# Designing a minibinder against trehalose 6-phosphate phosphatase

The target, trehalose 6-phosphate phosphatase from Microbacterium: MGAETGGHTGRAPFPPIGDLVTRSWTPGTTDAALSAIAATPRLVVALDFDGTASPFVLDPMAARAIPEVAAQMERLSAMPDTVVAYVSGRSMHDLREITEHTDESPFALAGSHGAQYWYPGSGESDVESAAAEEDGTKEELWEAARPIIDRFDGAELEPKTFGMGVHTRAATPEVERELFAEIDALVAERFPHWRRRKGHHVLEFSSRLEGKDAAMTALRERYDATGILFAGDDVTDEDAMRVLVDGDLGVRVGEGETAAGLRVRNPQEIAQLLEALADERAARRE

The starting 64-residue minibinder: MSDFIDFEGFSEAYRTGDPELIRRAQRFFLMRRLDRVEEQLEKDPDNEFLQAQAAMLEALLAQV

Predicted complex (target, then binder):
């Protein structure tokens, strides 16, 4: 029992990158970056949904923003030069349902990790990738991958809106390694322009090259934003955190390594942060 | 027909009324979240908040 793995290994890598400073926000306290973004001329407030605006729930279609978050999003959306959005990996269809979005809703949506958008007054639009579409369709990938996956115990194919996921949680590490190698080889040969994303016990491929970083670019350009506040709770939200610039504010919900400047604990603290933001922004109008 | 249900769009599975497709959609939802929490735990294994999240998700996944 002599070997231990601490939070830092006994070898490089380096400590967190030198300008990465994440502060835990305590409700009811001031924060200079929050005050600065409250004063920005054209503000976008963008939230991930699951785990950020909504607590985690078993039935994915029962997820809802907690009332306190929804109230602050509504309040912010009514302020001058202020736009609110939800940015999610969920498909646009499901994102509209769980956000209770209608054509009259004042908030924008970015679904499927920034491949689908809904803008107030304009409606839905998609972002396409011609090179990936020339490789083939998601159905062709599913059909090619299924006989490979079926040879491995504990592996599951997830058909997805723009691609697929290969799940190995119920598989052995050896099966995972072998299966991922075979799937990688298939995709490299037949779908070379598709985006690859490897997570813990999952390998994903998409015909859309966007991530939540693309959503930050799209929202900034659409609204000529001078500041974006983005909040999220998992590794896919870090794509958005890493592309924020001076004048923006990233907010991490929960623990874990983050590029965000600020950390809160849960959706209730997101609501309190948004209330503080809205209060400071309203006061500056004076 | 079920072979081509988009499980990222959960409403498709729910609209079928098929308990097996609905269960698969819930499994994928839970597995994706748990996998992401465990990725974070690999970098911070003594974090009690992340441990509690993983335990809760494991318990939910066992019910599906």
């Amino acid at each position: 029992m002599g070997a231990e793995t601490g939070g830092h290994t006994g070898r490089a890598p380096f400590p967190p990158i030198g300008d990465l400073v994440t502060r835990s926000w305590t409700p009811g306290t001031t924060d200079a970056a929050l005050s600065a973004i409250a004063a920005t001329p054209r503000l976008v407030v963008a939230l991930d949904f699951d785990g950020t605006a909504s607590p985690f729930v078993l039935d994915p279609m029962a997820a809802r923003a907690i009332p306190e978050v929804a109230a602050q999003m509504e309040r912010l959306s009514a302020m001058p030069d202020t736009v609110v959005a939800y940015v999610s990996g969920r498909s646009m269809h499901d994102l509209r349902e769980i956000t209770e979005h209608t054509d009259e809703s004042p908030f924008a949506l970015a679904g499927s990790h920034g491949a689908q958008y809904w803008y107030p007054g304009s409606g839905e639009s998609d972002v396409e990738s011609a090179a990936a579409e020339e490789d083939g369709t998601k159905e062709e990938l599913w059909e090619a991958a299924r006989p490979i996956i079926d040879r491995f115990d504990g592996a599951e194919l997830e058909p997805k809106t723009f691609g697929m996921g290969v799940h190995t949680r119920a598989a052995t590490p050896e099966v995972e390694r072998e299966l991922f190698a075979e799937i990688d080889a298939l995709v490299a040969e037949r779908f070379p322009h598709w985006r690859r994303r490897k997570g813990h016990h999952v390998l994903e491929f998409s015909s859309r090259l966007e991530g939540k970083d693309a959503a930050m670019t799209a929202l900034r350009e659409r609204y000529d934003a001078t500041g974006i506040l983005f909040a999220g709770d998992d590794v896919t939200d870090e794509d958005a955190m890493r592309v924020l610039v001076d004048g923006d504010l990233g907010v991490r919900v929960g623990e874990g390594e983050t590029a965000a400047g600020l950390r809160v604990r849960n959706p209730q603290e997101i609501a309190q942060l948004l209330e503080a933001l809205a209060d400071e922004r309203a006061a500056r109008r004076e | 027909m079920s072979d081509f249900i988009d499980f990222e769009g959960f409403s498709e599975a729910y609209r079928t009324g098929d308990p097996e497709l609905i269960r698969r959609a819930q499994r994928f939802f839970l597995m994706r979240r748990l996998d992401r929490v465990e990725e974070q735990l690999e970098k911070d294994p003594d974090n009690e908040f992340l441990q509690a999240q993983a335990a809760m998700l494991e318990a939910l996944l066992a019910q599906v």

The binder is an N-terminal loop followed by three helices. Its loop runs along target Pro159 to Thr161, and helix 1 meets target Pro60 and Asp94. Helix 2 crosses a charged surface that includes target Glu156, Arg169 and Asp234, while helix 3 reaches target Phe56 and Glu255.

All structures and binding changes here come from computation, and none has been checked by experiment. Each design is compared with the template, the best design so far.

## What do F7Y, D35S and L60F do?

Prediction: The design is less likely to bind, by the model. In helix 2, Ser35 lacks the aspartate's salt bridge to target Arg169. The binder shifts, and loop residue Tyr7 leaves target Pro159 for Asp50, Pro60 and Arg90. In helix 3, Phe60 meets target Leu58, whereas the leucine met Phe56.

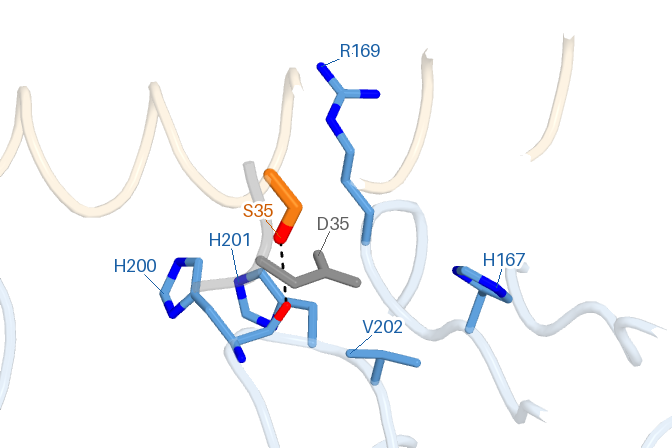
D35S near target Arg169 and His200, with the old side chain gray, the new one orange and target residues blue. Throughout, dashed lines are the polar contacts of just the one model drawn; the text goes by what most predictions agree on, which may be fewer bonds.

## How do S11R, F28Y and L50K fare?

Prediction: Together they are expected to reduce affinity. In helix 1, Arg11 loses the serine's hydrogen bonds to target His93 and Asp94. In helix 2, Tyr28 stays against target Glu156 and Glu158 but gives up Leu157 and His167. In helix 3, Lys50 drops the leucine's contact with target Glu255, despite their opposite charges.

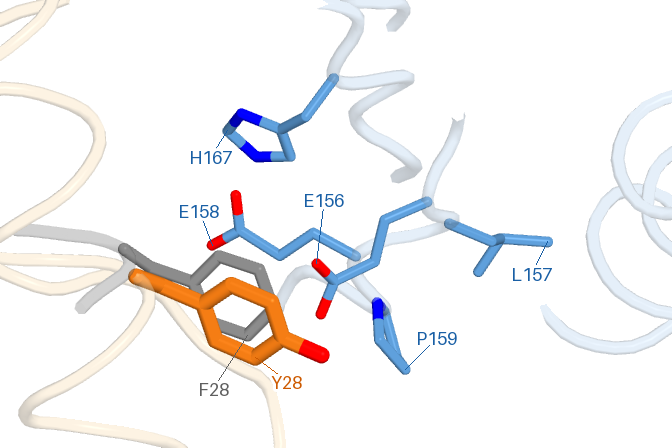
F28Y beside target Glu156 to Pro159 and His167.

## What about D6E, L30M and L50F?

Prediction: This design is predicted to bind worse. The longer Glu6 reaches target Lys138 for a salt bridge, but nears the like-charged Glu139 and loses the aspartate's hydrogen bonds to Thr161. Met30 keeps target Leu58 without Phe56, and Phe50 loses the leucine's packing against target Glu255.

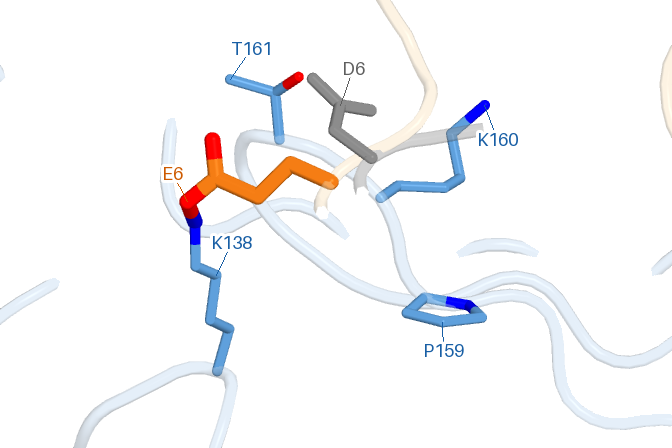
D6E with target Lys138, Lys160 and Thr161.

## Do G9Y, R24M and R33H change anything?

Prediction: The set is predicted to be harmless, leaving the design about level, and the template stays. In helix 2, His33 loses the arginine's salt bridges to target Asp233 and Asp234, and Met24 cannot hydrogen-bond to the target's Leu157 backbone. New backbone bonds in the shifted pose may compensate: binder Tyr9 reaches target Thr161, and binder Met1 reaches those aspartates.

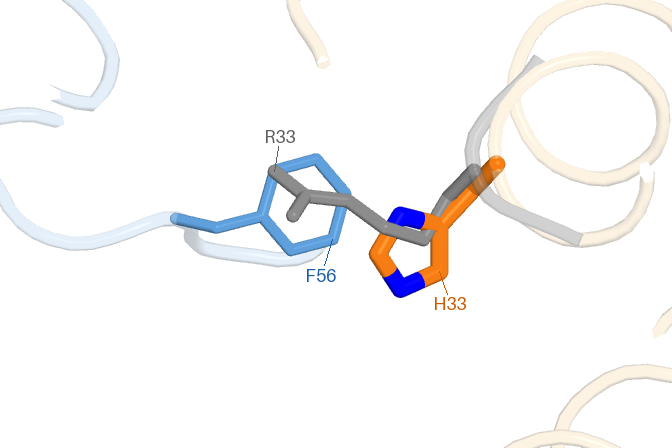
R33H beside target Phe56, with the old binder laid onto the new pose.

## Where do S11R, E42Q and L50K lead?

Prediction: They come out behind in the prediction. The binder shifts, and Arg11 now bonds to target His93 but still misses Asp94. Gln42, in helix 2, only grazes target His200, which the glutamate hydrogen-bonded. Lys50 again finds no stable partner.

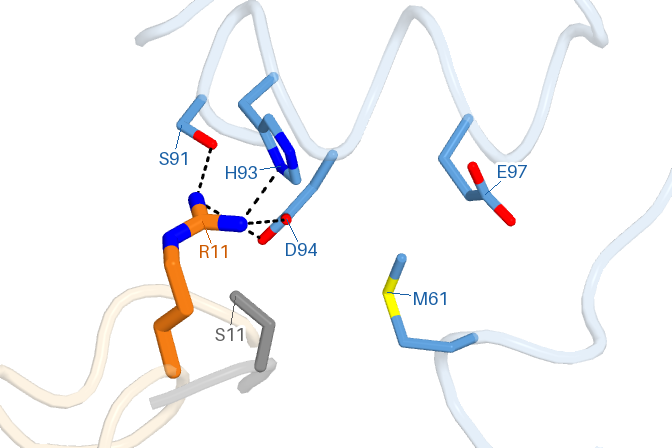
S11R near target His93 and Asp94.

## What follows from E8A, F10L and L57I?

Prediction: The design is much less likely to bind, by the model. It has no reliable placement, so only the old contacts offer clues. Alanine cannot reproduce binder Glu8's salt bridge to target Lys160. Leucine offers less surface than the Phe10 ring, which lay against target Pro60, Met61 and Arg90, and isoleucine reshapes the side chain facing target Phe56.

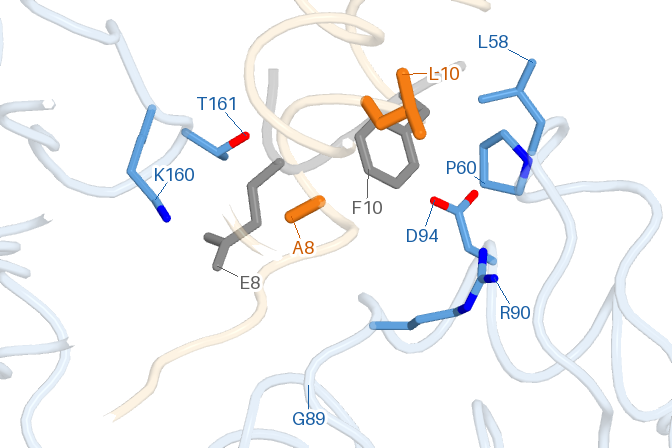
E8A and F10L with target Pro60, Arg90 and Lys160.

## How do L57F and L60F fare?

Prediction: The pair is expected to enhance affinity greatly, and this design becomes the template. Both helix 3 leucines touched target Phe56. The phenylalanines keep that contact, and Phe60 extends it to target Val57 and Leu58. Larger rings plausibly cover this exposed hydrophobic loop better, though neither substitution is tested alone.

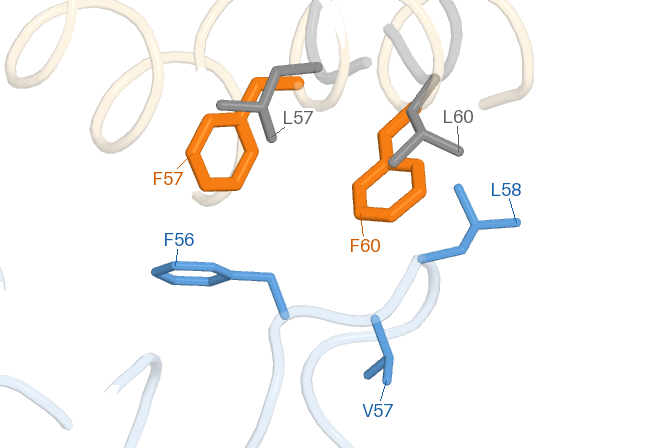
L57F and L60F beside target Phe56, Val57 and Leu58.

## What do D35N, E39S and F49Y do?

Prediction: The combination is predicted to be harmful. Neutral Asn35 turns the salt bridge with target Arg169 into a hydrogen bond, and Ser39 loses the one Glu39 makes with target Arg197 in this template. Tyr49 rests on target Gly254 and Glu255 as the phenylalanine did, so the lost helix 2 charges are the likelier cause.

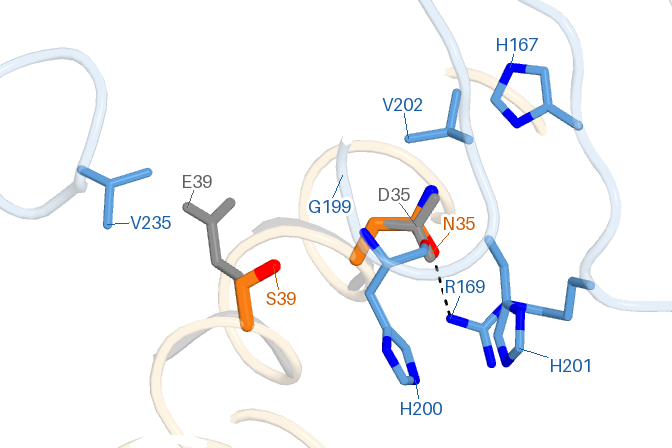
D35N and E39S near target Arg169 and His200.

## What about I5V and Q26M?

Prediction: This design is predicted to bind far worse. Val5 grazes target Pro159 and Met26 lies against target Pro60, just like their predecessors. Nearby, binder Phe7 loses its backbone hydrogen bond to target Pro159, but the substituted residues' own contacts do not explain so large a drop.

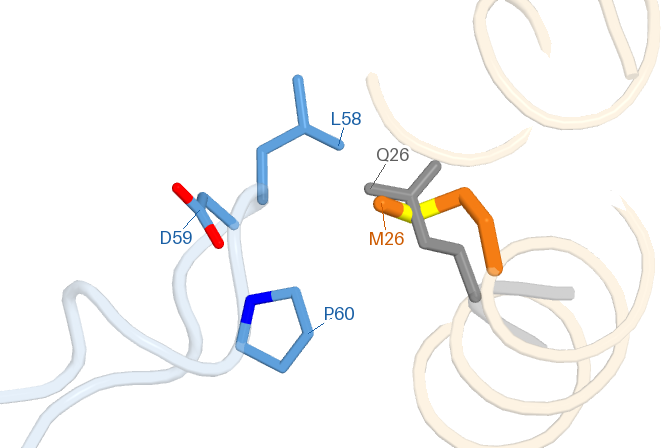
Q26M beside target Leu58, Asp59 and Pro60.

## What follows from R33W and D35S?

Prediction: A large reduction in affinity is expected. Trp33 keeps target Phe56 and adds Asp50 and a hydrogen bond to the Val57 backbone, but forfeits the salt bridge to Asp234. Ser35 gives up the one to target Arg169. The binder shifts, perhaps because of the bulky ring or the lost charges.

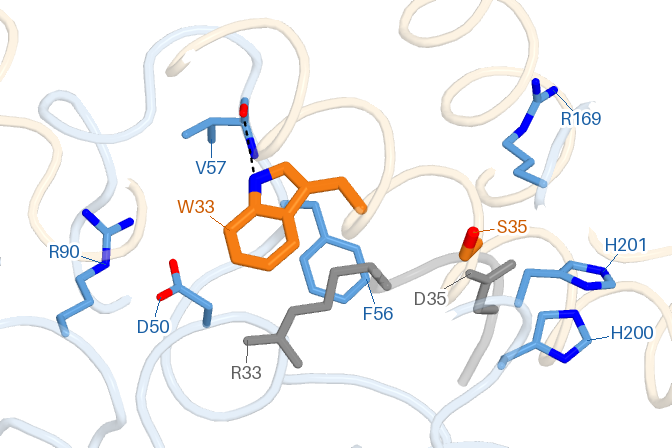
R33W and D35S with target Phe56, Val57 and Arg169.

## Where do D6L, F49V and F60Y lead?

Prediction: They come out far behind in the prediction. Leu6 gains target Trp142, but its nonpolar side chain cannot hydrogen-bond to Thr161. In helix 3, the smaller Val49 loses target Gly254, and Tyr60 keeps target Val57 and Leu58 but slips off Phe56.

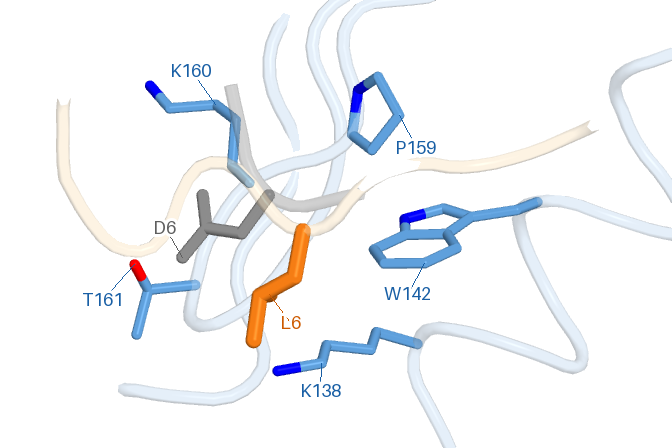
D6L near target Trp142, Lys160 and Thr161.

## How do E8L and L34F fare?

Prediction: The pair is predicted to be very harmful. Leu8 lies against target Thr161 but loses the glutamate's hydrogen bond to its backbone and salt bridge to Lys160. In helix 2, Phe34 meets target Arg169 as the leucine did, which suggests the loop substitution is the costlier one.

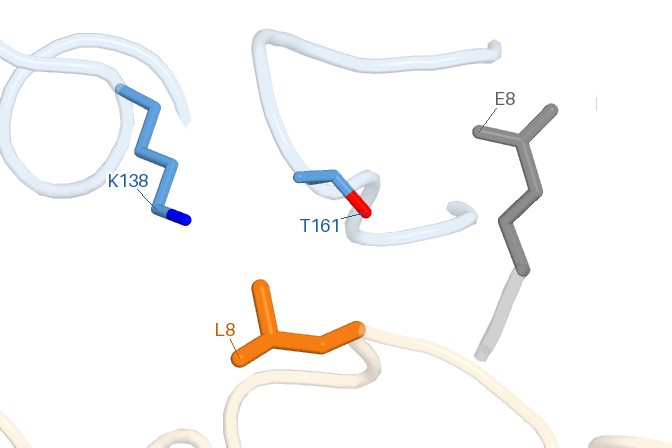
E8L near target Lys138 and Thr161, with the old binder laid onto the new pose.

## What do F7Y, L30Y and R33K do?

Prediction: The design is more likely to bind, by the model, and becomes the template. Leu30 only brushed target Leu58, whereas Tyr30 packs against Leu58 and Pro60 and hydrogen-bonds to the Val57 backbone. Tyr7 preserves the contacts with target Pro159, and Lys33 those with target Phe56 and Asp234. Tyr30, with its ring and hydroxyl, is the likeliest contributor, though it is not tested alone.

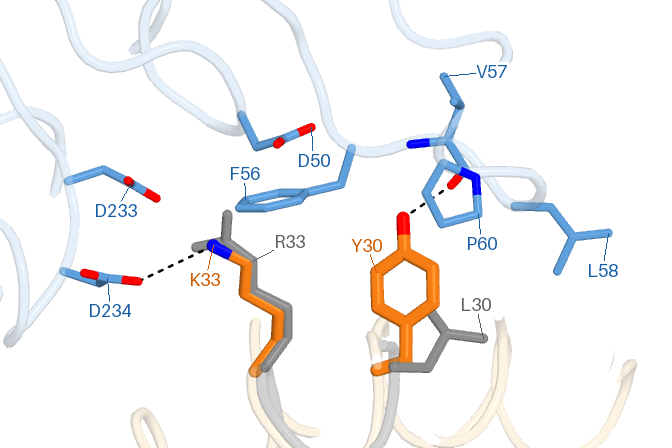
R33K and L30Y with target Phe56, Val57, Leu58 and Asp234.

## What about D6A and E39S?

Prediction: Binding is predicted to be worse. Both substitutions remove a carboxylate. Ala6 loses the hydrogen bonds to target Thr161, and Ser39 the salt bridge to target Arg197. Binder Glu8 also lets go of its salt bridge to target Lys160.

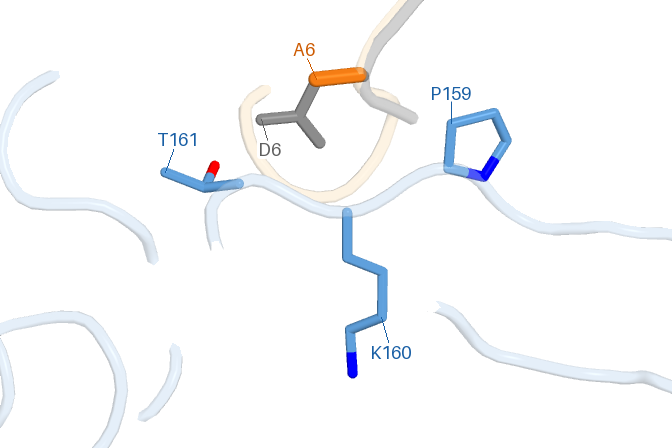
D6A beside target Pro159, Lys160 and Thr161.

## What follows from I5A and F57L?

Prediction: They are expected to reduce affinity sharply. Restored to leucine, position 57 barely reaches target Phe56. Ala5 touches target Glu158, while binder Phe4 and Tyr7 lose contacts with target Pro159. Since I5V also accompanied a loosened loop, Ile5 may help hold its shape.

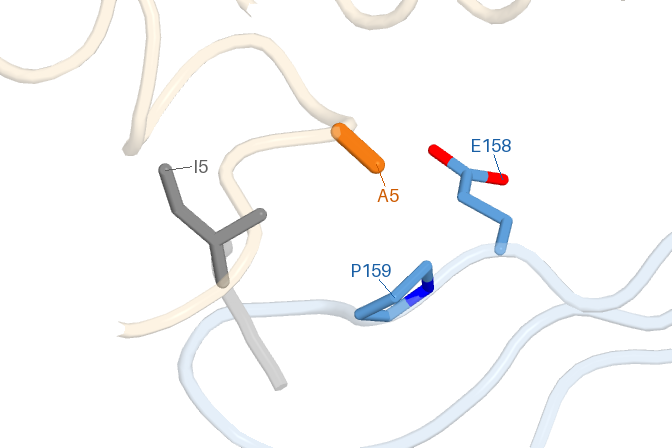
I5A near target Glu158 and Pro159, with the old binder laid onto the new pose.

## Where do M31Q, F49L and F57N lead?

Prediction: The design falls far behind in the prediction and cannot be placed with confidence. Binder Met31 lay against target His167, Phe49 against target Gly254 and Glu255, and Phe57 against target Phe56. Smaller or more polar replacements probably weaken that packing.

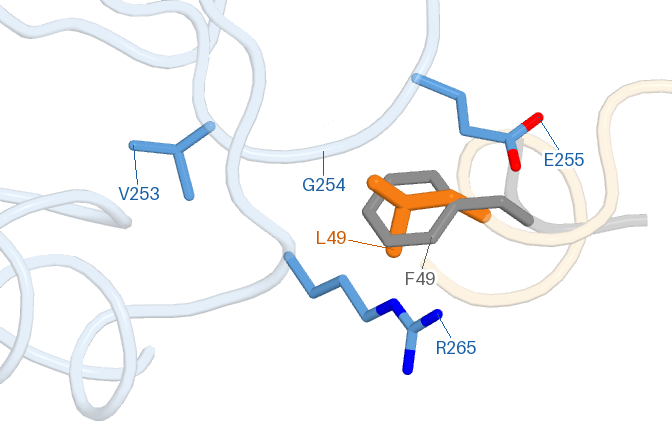
F49L near target Gly254 and Glu255, with the variant laid onto the earlier design's pose.

## How do F4S, F10I and F60N fare?

Prediction: This design is predicted to bind much worse. Ser4 trades the ring's broad contact with target Trp142, Glu143, Arg146, Leu157 and Pro159 for a backbone hydrogen bond to Lys160. Ile10 keeps only target Pro60, Asn60 has no lasting partner, and the binder shifts.

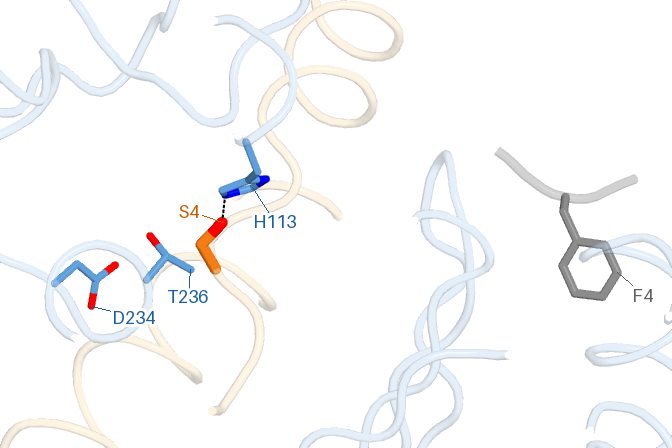
F4S with target His113, Asp234 and Thr236, with the old binder laid onto the new pose.

## What does this target want from a binder?

The best design carries F7Y, L30Y, R33K, L57F and L60F. It is predicted to bind far better than the start, with a confidently modelled interface.

Its sequence: MSDFIDYEGFSEAYRTGDPELIRRAQRFFYMRKLDRVEEQLEKDPDNEFLQAQAAMFEAFLAQV

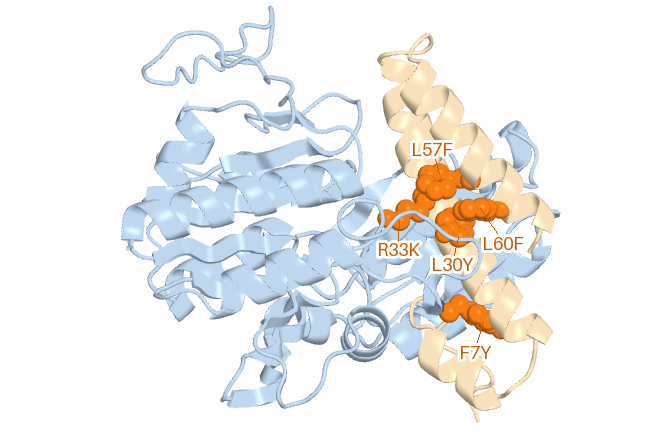
The final complex, with the target pale blue, the binder pale orange and side chains that differ from the start as orange spheres.

Substitutions were always made in groups, so single-position lessons are inferences. The predictions favor aromatic cover for the target's Phe56 to Pro60 loop: phenylalanine at binder positions 57 and 60, and tyrosine at 30. They also favor keeping the rings at binder positions 4, 10, 28 and 49.

Elsewhere the predictions favor matched polar groups. Binder Asp6 and Glu8 suit target Thr161 and Lys160, while binder Asp35, Glu38 and Glu39 suit the region around target Arg169, Arg197 and His200. Lysine or arginine at binder position 33 pairs with target Asp234, though one design stays level without that charge.

The changes to avoid, by the model, are shrinking the interface rings, neutralizing binder Asp6, Glu8, Asp35 or Glu39, and combining Arg11 with Lys50. Shortening binder Ile5 also looks risky, even though it hardly touches the target.